# Mutating a nanobody against PqqD

The target was coenzyme PQQ synthesis protein D (PqqD) from Synechococcales.

Target sequence: MNSTPESCTYKRNPKAIFTDLDGETALFQSETCDYLILNSTGSEIWQLLKSPLTANEICDKLTDAYEVDPANCRSEVDAFLSIAIEKEVIQS

Starting nanobody, numbered sequentially along the chain: QVQLVESGGGLVQAGDSLRVSCAGSGFTSRIDLMGWFRQAPGKEREFVASIDYDGRINYADSVRGRFTISRDNAESMMYLQMNSLKPEDTAVYYCAAMRIKERVPFATIYKIYWGQGTQVTVSS

This is the structural model for those sequences.
């Protein structure tokens, strides 16, 4: 059922530049020329990934903080991480 | 083909004002967000200001209250009025057009089209 390995950890790509935009986060990847705006929940994930975390750990923290519906958390986190890796703003 | 051309850069003294302009052309689809970025020597490019299709404006904290972004959709022009300039504002200023590419949980992905940049130098 999981789209990512349970033991896989994720962390920021140090080549992604970020700026706080009043509770949202702008990410710019200069090598791919991709620009992302993270909403408040995405910004929380970005903050958590100062240190490597697994998808389960991310989801645990988001549901503990009431950021995400527990029923949908893992699938939404997996979708976000998948695109963030594709855009080279997060590494696994 | 999307083309963005900046103009209006120059050398000014601290405390002066300067207005930079961006002329856009070649858009085949809606541009969701227009903005200004800047890059100082030896630093990464950083966000300065943006204005979306509906007129919602955002500024980086370092320029809030000093810079004003505006847009003339009829002329395909965007402007950045820079007041109370400081030496740390010295940078190449880039016009950017940003089109939504994809929406995913927690994020919106944009494609960026860049201008060539215009140099702004603020002497102390």
């Amino acid at each position: 059922m999981n789209s990512t390995p349970e033991s896989c950890t994720y962390k920021r790509n140090p080549k992604a530049i970020f700026t706080d935009l009043d509770g949202e986060t702008a990410l710019f990847q200069s090598e791919t020329c991709d620009y992302l705006i993270l909403n408040s929940t995405g910004s929380e994930i970005w903050q958590l990934l100062k240190s490597p975390l697994t998808a389960n750990e991310i989801c645990d923290k988001l549901t503990d903080a009431y950021e995400v519906d527990p029923a949908n958390c893992r699938s939404e986190v997996d979708a976000f991480l998948s695109i963030a890796i594709e855009k080279e703003v997060i590494q696994s | 083909q999307v083309q963005l051309v900046e103009s209006g850069g120059g050398l000014v003294q601290a405390g002066d004002s300067l207005r930079v302009s961006c002329a856009g052309s070649g858009f085949t689809s809606r541009i969701d967000l227009m903005g200004w970025f800047r890059q100082a020597p030896g630093k990464e490019r950083e966000f300065v200001a943006s204005i979306d299709y509906d007129g919602r404006i955002n500024y980086a904290d370092s320029v809030r209250g000093r810079f004003t972004i505006s847009r003339d959709n009829a002329e395909s022009m965007m402007y950045l009025q820079m007041n109370s300039l400081k030496p740390e504002d010295t940078a190449v200023y880039y016009c950017a057009a940003m089109r939504i590419k994809e929406r995913v949980p927690f994020a919106t992905i944009y494609k960026i089209y860049w201008g060539q940049g215009t140099q702004v130098t603020v002497s102390s």

All structures and binding outcomes here were predicted by modelling, not measured.

## Step 1: p.Phe106Gly, p.Lys111Pro and p.Ile112Ala

In predicted binding, p.Phe106Gly, p.Lys111Pro and p.Ile112Ala made the nanobody far inferior to the starting design, which remained the template (the best design so far).

In the binder's CDR3, Phe106 had nestled among target Thr41, Gly42, Ile45, Val68, Glu76, Val77 and Phe80. Binder Ile112 had rested on target Phe28 and Tyr35, while Lys111 had no stable partner. The mutant could not be placed reliably on PqqD. Lost hydrophobic surface or a backbone constrained by proline might have been responsible.

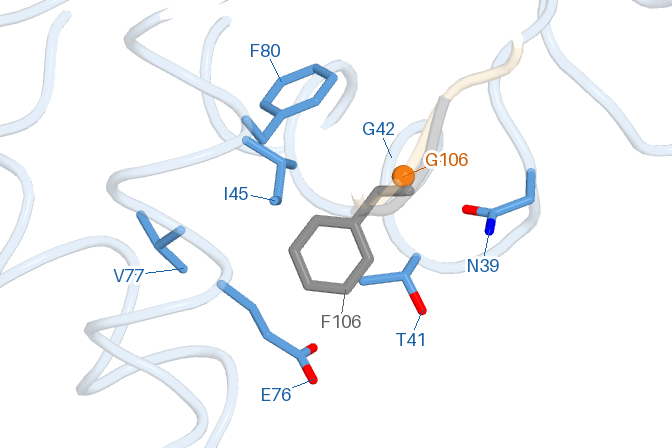
The p.Phe106Gly site, with the old side chain in gray, the new residue in orange and target residues, including Ile45, Val77 and Phe80, in blue. Each close-up shows one of several predicted models, with close polar atoms joined by dashes; the text follows the consensus of the predictions, so the two can differ.

## Step 2: p.Leu33Ile, p.Lys101Arg and p.Tyr110Phe

The variant with p.Leu33Ile, p.Lys101Arg and p.Tyr110Phe showed better predicted binding and became the template.

In CDR1, Ile33 grazed target Tyr35 as leucine had, and also brushed Ile37. In CDR3, Arg101 still put a positive charge near target Lys87. Binder Phe110 kept the backbone hydrogen bond to target Tyr35 and the packing against Tyr35 and Ile37, suggesting that the lost hydroxyl was dispensable. Such similar contacts did not explain the gain.

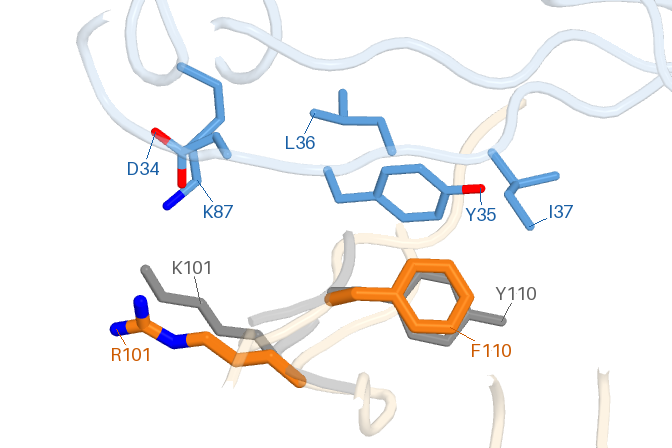
Binder mutations p.Tyr110Phe and p.Lys101Arg with target Asp34, Tyr35, Ile37 and Lys87.

## Step 3: p.Asn58Tyr and p.Lys111Arg

Modelling placed p.Asn58Tyr with p.Lys111Arg about level with the template, which was kept.

In CDR2, Tyr58 lay against target Leu21 just as asparagine had, and binder position 111 still found no lasting partner. Framework Phe47 picked up target Thr19, but neither that contact nor the larger ring brought an evident benefit.

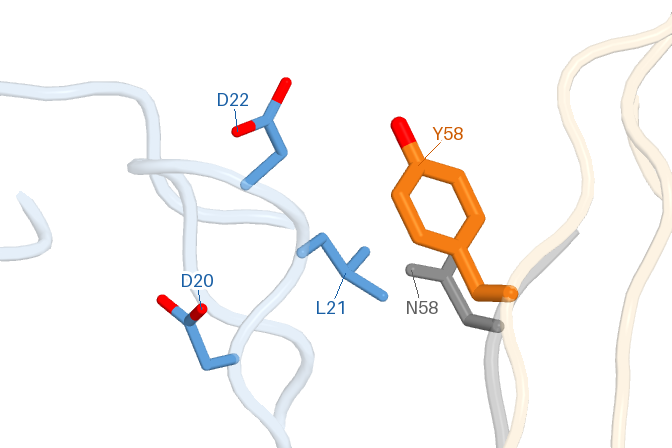
The p.Asn58Tyr site beside target Asp20, Leu21 and Asp22.

## Step 4: p.Asn58Gly, p.Met98Ile and p.Ile112Glu

Bearing p.Asn58Gly, p.Met98Ile and p.Ile112Glu, the nanobody was predicted to bind far less strongly than the template, and the set was dropped.

Binder position 58 let go of target Leu21, and CDR3 position 98 let go of target Tyr35. Glu112 still reached that tyrosine but lost target Phe28. The nanobody shifted, bringing its Glu102 against target Ile83. Each mutation removed a contact, and a carboxylate probably suited the aromatic patch poorly, so the blame could not be assigned to just one.

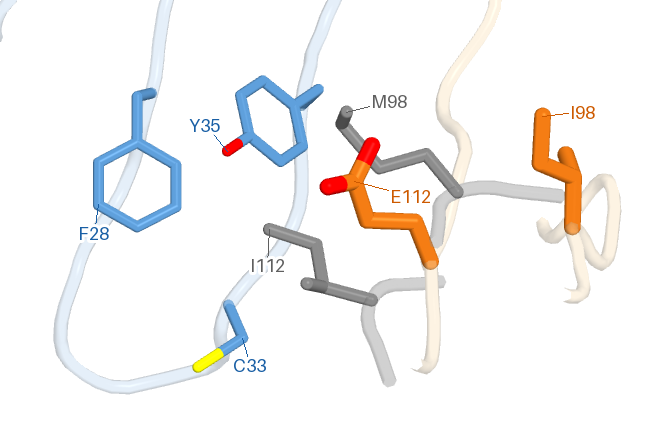
Mutations p.Ile112Glu and p.Met98Ile near target Phe28, Cys33 and Tyr35.

## Step 5: p.Arg56Lys, p.Ile109Thr and p.Phe110Ser

Introducing p.Arg56Lys, p.Ile109Thr and p.Phe110Ser sharply lowered predicted binding, so the template stood.

Arg56 in CDR2 had only skimmed target Glu24. In CDR3, however, Ile109 had covered target Leu36 and Ile83, and Phe110 had covered Tyr35 and Ile37. No trustworthy bound arrangement emerged for the mutant. Making two adjacent hydrophobic residues small and polar was a plausible cause, since both faced largely nonpolar surface.

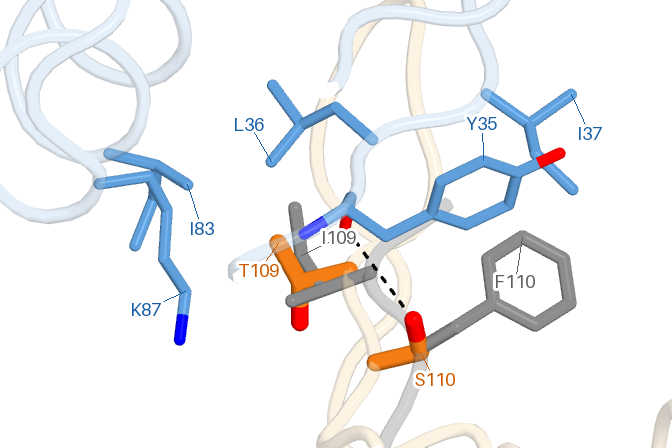
Mutations p.Ile109Thr and p.Phe110Ser with target Tyr35, Leu36, Ile37 and Ile83.

## Step 6: p.Ile33Leu, p.Pro105Leu and p.Ala107Ser

For modelled binding, p.Ile33Leu, p.Pro105Leu and p.Ala107Ser left the nanobody much inferior to the template, and none was kept.

The restored Leu33 leaned on target Tyr35. In CDR3, Pro105 had sat against target Glu76 and Ala79, whereas leucine scarcely reached Ala79. Binder position 107 traded target Phe80 for Leu38, and the neighbouring Phe106 lost target Val77. Without proline's rigidity, or with a polar serine nearby, the loop may have fitted the target's helix less well.

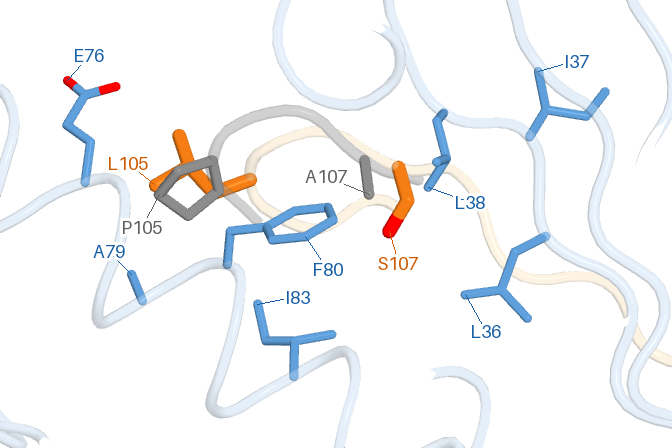
Mutations p.Ala107Ser and p.Pro105Leu among target Leu38, Glu76, Ala79 and Phe80.

## Step 7: p.Asp52Asn, p.Asn58Tyr and p.Lys111Arg

The variant combining p.Asp52Asn, p.Asn58Tyr and p.Lys111Arg showed better computed binding, and all three entered the template.

Binder Tyr58 now reached target Asp22 as well as Leu21, and Arg111 lightly touched target Cys33. Binder Phe47 gained target Thr19, Ala107 gained target Leu38, and Ile112 formed a backbone hydrogen bond with target Cys33.

Only p.Asp52Asn distinguished this variant from step 3, so it made the difference in this background. Yet this CDR2 position had no persistent target contact before or after. Removing its negative charge may have helped indirectly, given the acidic residues around target Leu21.

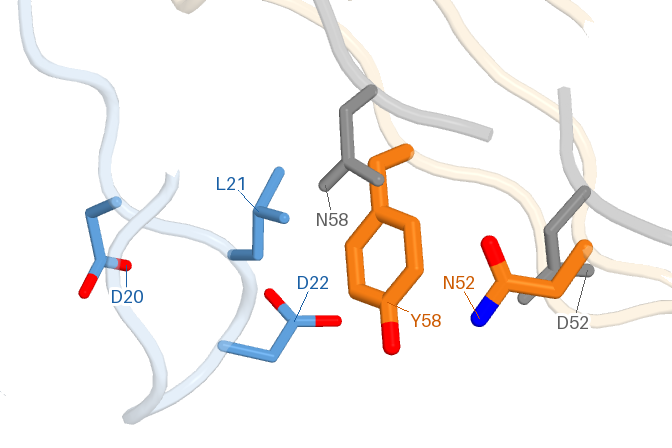
Mutations p.Asn58Tyr and p.Asp52Asn with target Asp20, Leu21 and Asp22.

## Step 8: p.Arg101Lys and p.Phe110Leu

With p.Arg101Lys and p.Phe110Leu, binding was expected to be weaker than the template's, and the pair was discarded.

Lys101 preserved arginine's salt bridge to target Asp34 and its proximity to Lys87. Leu110 kept the backbone bond and the packing at target Tyr35 and Ile37. Binder Ile112 gained target Phe28, while Ala107 lost target Leu38. These contacts offered no clear explanation, though the broader, flat groups of arginine and phenylalanine may have fitted better.

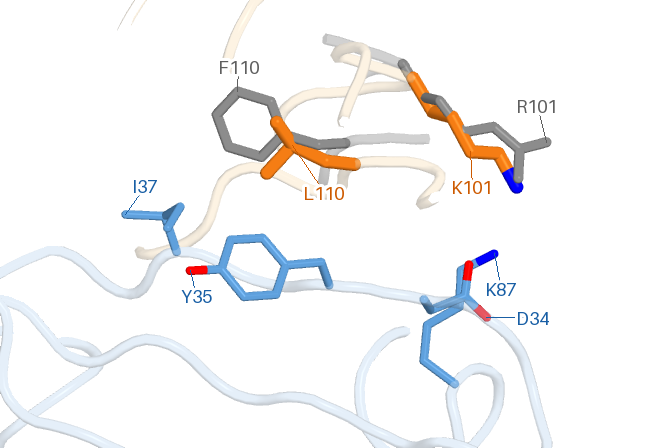
Mutations p.Phe110Leu and p.Arg101Lys beside target Asp34, Tyr35, Ile37 and Lys87.

## Step 9: p.Phe106Val and p.Phe110Gly

The calculations put p.Phe106Val with p.Phe110Gly roughly level with the template, which stayed in place.

Val106 touched target Ala79 and Phe80 instead of filling the pocket, and Gly110 gave up the ring's packing. Their backbone hydrogen bonds, to target Asn39 and Tyr35 respectively, survived.

The nanobody also moved. Its Ile33 settled on target Tyr35, framework Phe37 and Arg45 replaced Glu44 at target Ile17, Phe47 left target Leu21, and Arg101 escaped the like charge of target Lys87. This rearrangement perhaps compensated for the missing rings.

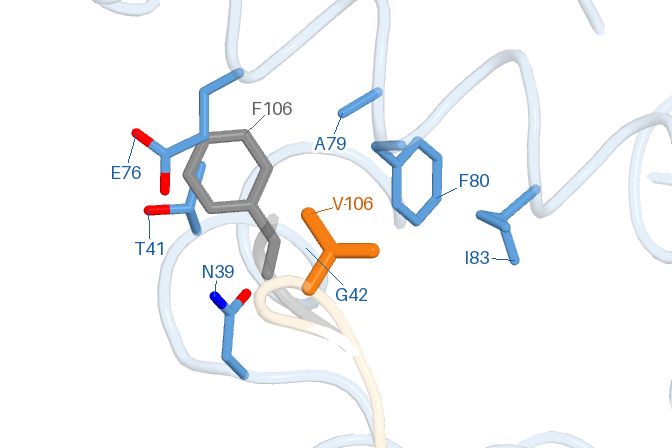
The p.Phe106Val site with target Asn39, Ala79 and Phe80.

## Step 10: p.Tyr58Leu, p.Phe110Gly and p.Arg111Glu

Carrying p.Tyr58Leu, p.Phe110Gly and p.Arg111Glu, the nanobody bound much less strongly in the model, leaving the template unchanged.

Leu58 lost target Asp22 and hardly met Leu21. Gly110 retained only its backbone bond, and Glu111 grazed target Cys33 as arginine had. Framework Glu44 left target Ile17, and moving binder Arg101 away from target Lys87 was no rescue. Since Gly110 had been tolerated in step 9, its cost may have depended on the pose, or the other mutations did the damage.

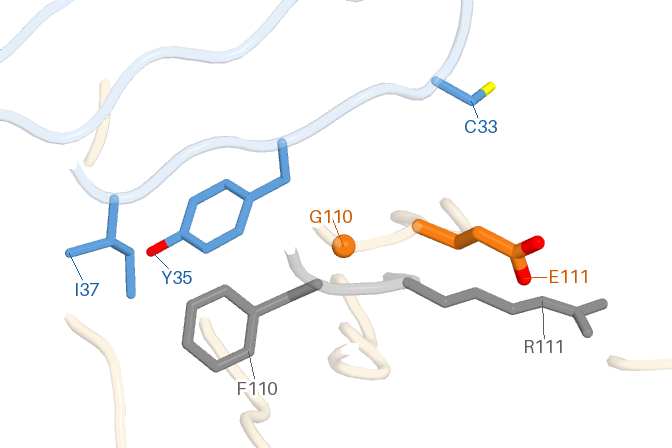
Mutations p.Phe110Gly and p.Arg111Glu near target Cys33, Tyr35 and Ile37.

## Step 11: p.Tyr58His, p.Arg99Gln and p.Phe106Gly

Introducing p.Tyr58His, p.Arg99Gln and p.Phe106Gly left predicted binding essentially intact, without displacing the template.

His58, also a flat ring, held both target Leu21 and Asp22. CDR3 position 99 had no regular partner in either form. Gly106 kept the backbone bond to target Asn39 but emptied the pocket, and binder Ala107 lost target Phe80. The contacts did not explain why this cost so little. The result hinted that the mutations at binder positions 111 and 112 had mattered in step 1, albeit on a different template.

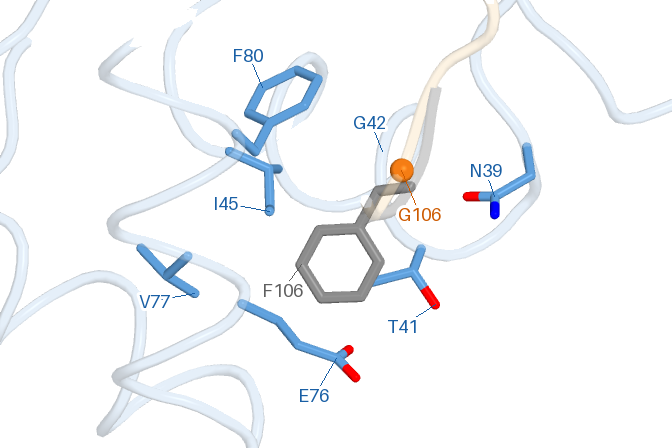
The p.Phe106Gly site with target Asn39, Ile45, Val77 and Phe80.

## Step 12: p.Pro105Phe, p.Ile109Leu and p.Ile112Met

Together, p.Pro105Phe, p.Ile109Leu and p.Ile112Met made the nanobody far inferior to the template in predicted binding, and the variant was set aside.

Phe105 hydrogen-bonded through its backbone to target Asn39 and kept Glu76, but lost Ala79. Leu109 held target Leu36 while losing Ile83 and Lys87. Met112 retained target Tyr35 but neither the packing nor the backbone bond at Cys33.

In the framework, Glu44 swapped target Ile17 for Ser30 and a Lys15 salt bridge, Trp114 gained target Cys33, and Phe47 lost target Leu21. Binder Phe106 also lost target Val68. Such widespread changes suggested a poorly seated CDR3.

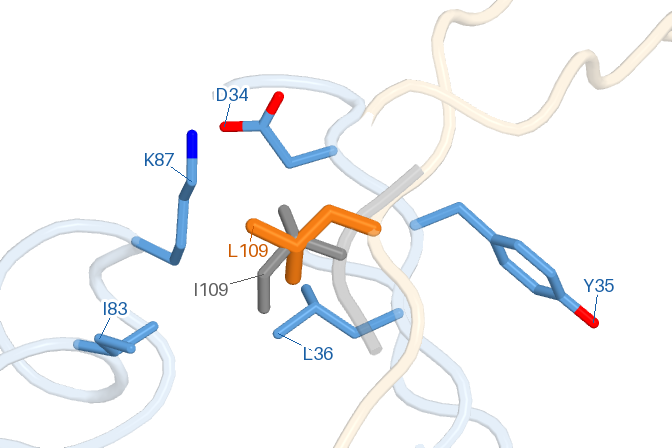
The p.Ile109Leu site among target Leu36, Ile83 and Lys87.

## Step 13: p.Tyr58Leu, p.Ile109Thr and p.Phe110Ala

The p.Tyr58Leu, p.Ile109Thr and p.Phe110Ala variant showed far poorer modelled binding than the template and was not retained.

On the target, Asp22 lost its contact with binder position 58, Ile83 with 109, and Ile37 with 110. Binder Ile112 exchanged packing at target Cys33 for Phe28. Binder Arg56 gained a salt bridge to target Glu24, and Arg101 moved clear of target Lys87, but better charge pairing apparently could not replace the lost packing.

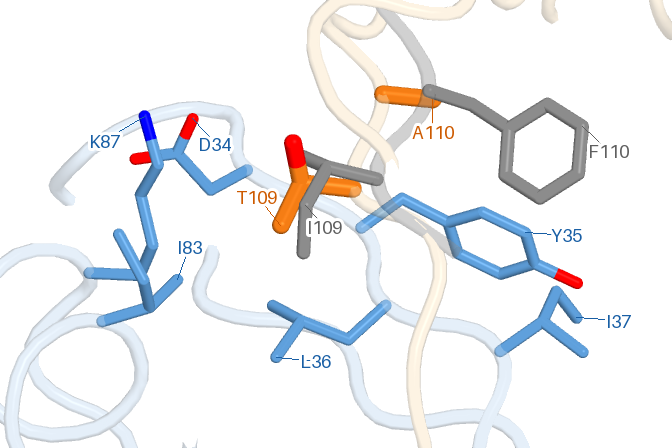
Mutations p.Ile109Thr and p.Phe110Ala with target Tyr35, Leu36, Ile37 and Ile83.

## Step 14: p.Ile33Val, p.Pro105Tyr and p.Phe110Lys

For p.Ile33Val, p.Pro105Tyr and p.Phe110Lys, expected binding was far weaker than the template's, so none carried forward.

The model gave no dependable complex, leaving only the old contacts to reason from. Binder Ile33 had been marginal, but Pro105 had fitted against target Glu76 and Ala79, and Phe110 against target Tyr35 and Ile37. A bulky replacement for proline or a charge facing nonpolar surface could each have been disruptive.

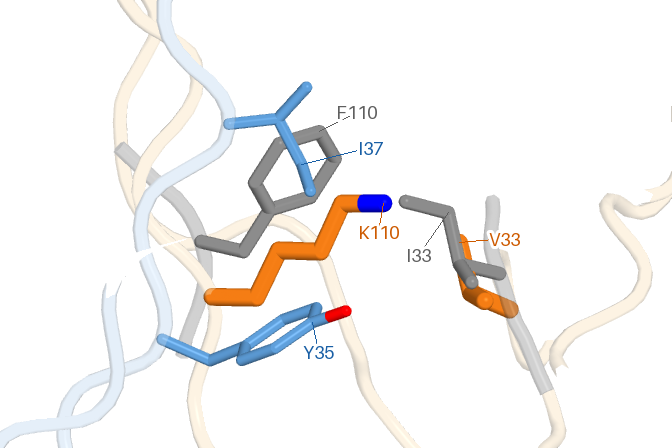
Mutations p.Phe110Lys and p.Ile33Val beside target Tyr35 and Ile37.

## Step 15: p.Ile33Thr, p.Tyr58Ile and p.Pro105Glu

Prediction placed p.Ile33Thr, p.Tyr58Ile and p.Pro105Glu far below the template, which was retained.

Thr33 lost its light touch on the target, and Ile58 kept target Leu21 but not Asp22. Glu105 put a negative charge beside target Glu76, where proline had packed. Repulsion there may have unsettled the loop, as binder Phe106 lost target Val68 and Val77, and Ile112 lost its backbone bond to target Cys33.

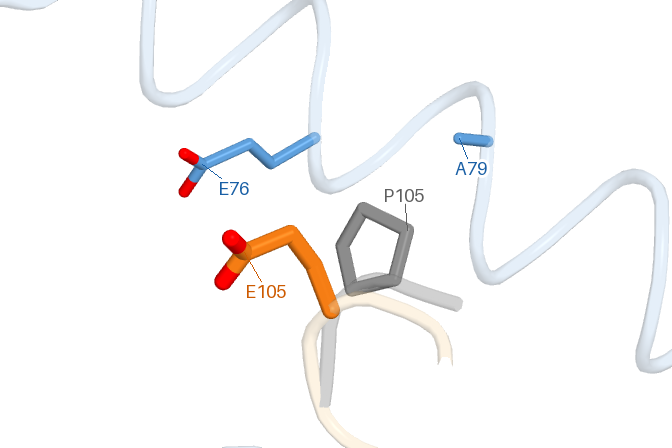
The p.Pro105Glu site next to target Glu76 and Ala79.

## Step 16: p.Met98Val, p.Arg101His and p.Ala107Phe

With p.Met98Val, p.Arg101His and p.Ala107Phe, the nanobody was computed to bind far less strongly, and the template stood.

Val98 lost target Tyr35, and His101 lost both the salt bridge to target Asp34 and the proximity to Lys87. Phe107 added target Leu36, Ile83 and Ala84 to alanine's Leu38 and Phe80.

The binder repositioned. Its Glu102 paired with target Lys87, and its Pro105 and Phe106 gained target Ile83 and Ala79, respectively. Meanwhile, framework Phe37, Glu44 and Phe47 lost target Phe28, Ile17 and Thr19. The large ring may have won local packing by levering the framework away.

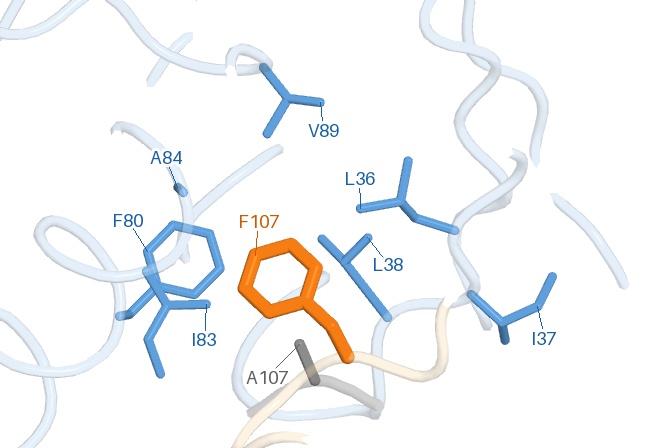
The p.Ala107Phe site among target Leu36, Leu38, Phe80, Ile83 and Ala84.

## Step 17: p.Arg101Asn, p.Ile109Leu and p.Ile112Val

Introducing p.Arg101Asn, p.Ile109Leu and p.Ile112Val left computed binding about the same, and the template was kept.

Asn101 gave up both the attraction to target Asp34 and the repulsion from Lys87, which may have cancelled out. Leu109 held target Leu36 and Ile83, while Val112 lost the backbone bond and only brushed target Cys33 and Tyr35. Binder Glu44 gained target Ser30 and a Lys15 salt bridge, while binder Phe47 and Ala107 lost target Leu21 and Leu38. Leucine at 109 was therefore tolerable in this combination.

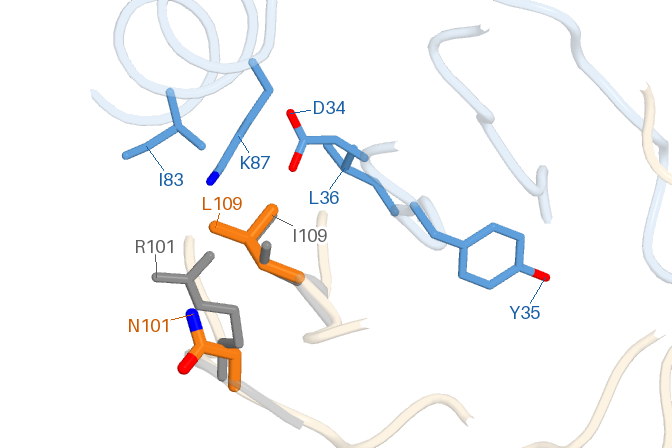
Mutations p.Ile109Leu and p.Arg101Asn with target Asp34, Leu36, Ile83 and Lys87.

## Step 18: p.Arg103Glu and p.Ile112Met

In predicted binding, p.Arg103Glu and p.Ile112Met made the nanobody superior to the template, and both were adopted.

CDR3 position 103 had no consistent target contact before or after. Met112 preserved the backbone bond to target Cys33 and the packing against Cys33 and Tyr35, and added Phe28 and Asp34. Binder Arg111 gained a hydrogen bond to the backbone of target Thr32, while Ala107 lost target Leu38.

Methionine's longer, flexible chain plausibly covered this patch better, although the charge reversal could also have contributed. With Leu109 and Met112 each tolerated elsewhere, p.Pro105Phe became the likeliest culprit in step 12.

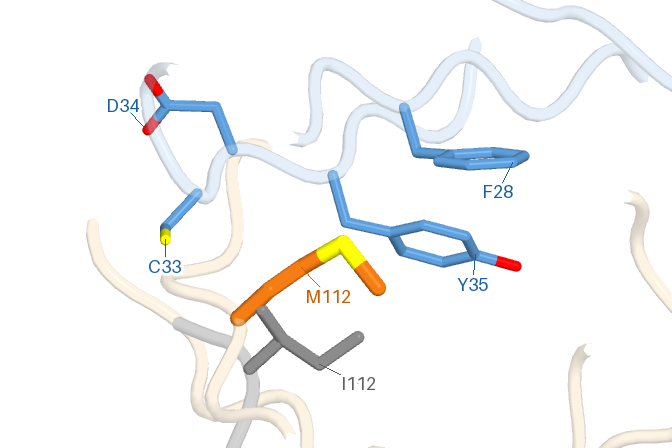
The p.Ile112Met site with target Phe28, Cys33, Asp34 and Tyr35.

## The final design

Step 18 gave the best design, with far better predicted binding than the start. It carried p.Leu33Ile, p.Asp52Asn, p.Asn58Tyr, p.Lys101Arg, p.Arg103Glu, p.Tyr110Phe, p.Lys111Arg and p.Ile112Met.

Final sequence: QVQLVESGGGLVQAGDSLRVSCAGSGFTSRIDIMGWFRQAPGKEREFVASINYDGRIYYADSVRGRFTISRDNAESMMYLQMNSLKPEDTAVYYCAAMRIREEVPFATIFRMYWGQGTQVTVSS

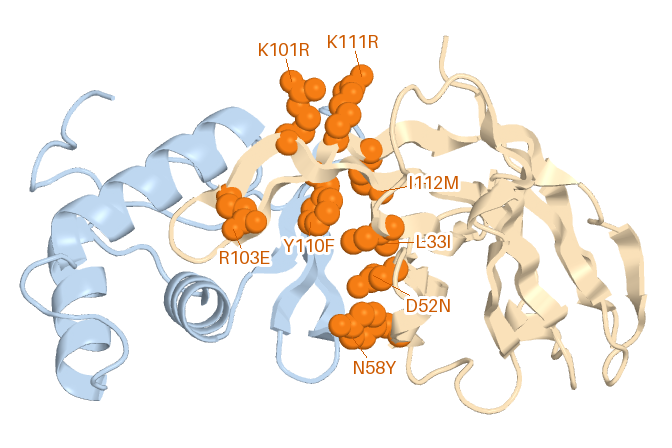
The whole final complex, with PqqD in pale blue, the nanobody in pale orange and side chains that differ from the start as orange spheres.

## What PqqD wants from a binder

The predictions favored a CDR3 running along the target's strand, with binder positions 106, 108, 110 and 112 making backbone hydrogen bonds to target Asn39, Ile37, Tyr35 and Cys33. The preferred side chains along it were hydrophobic: isoleucine at 109 (leucine was tolerated once), phenylalanine at 110 and methionine at 112, with Met98 also covering target Tyr35.

Against the target's helices, they favored compact Pro105 and Ala107 flanking Phe106 in the binder. The rings at 106 and 110 packed well, though some combinations tolerated their loss. In CDR2, they favored neutral Asn52 together with a ring at 58 over target Leu21 and Asp22. Framework contacts with target Ile17, Thr19 and Phe28 completed the interface.

Every variant that replaced binder Pro105, Ala107 or Met98 fared far worse in the models, as did those with threonine at 109, serine or lysine at 110, alanine or glutamate at 112, or glycine or an aliphatic residue at 58. The predictions argued for avoiding these, although each came with other mutations and its individual cost remained an inference.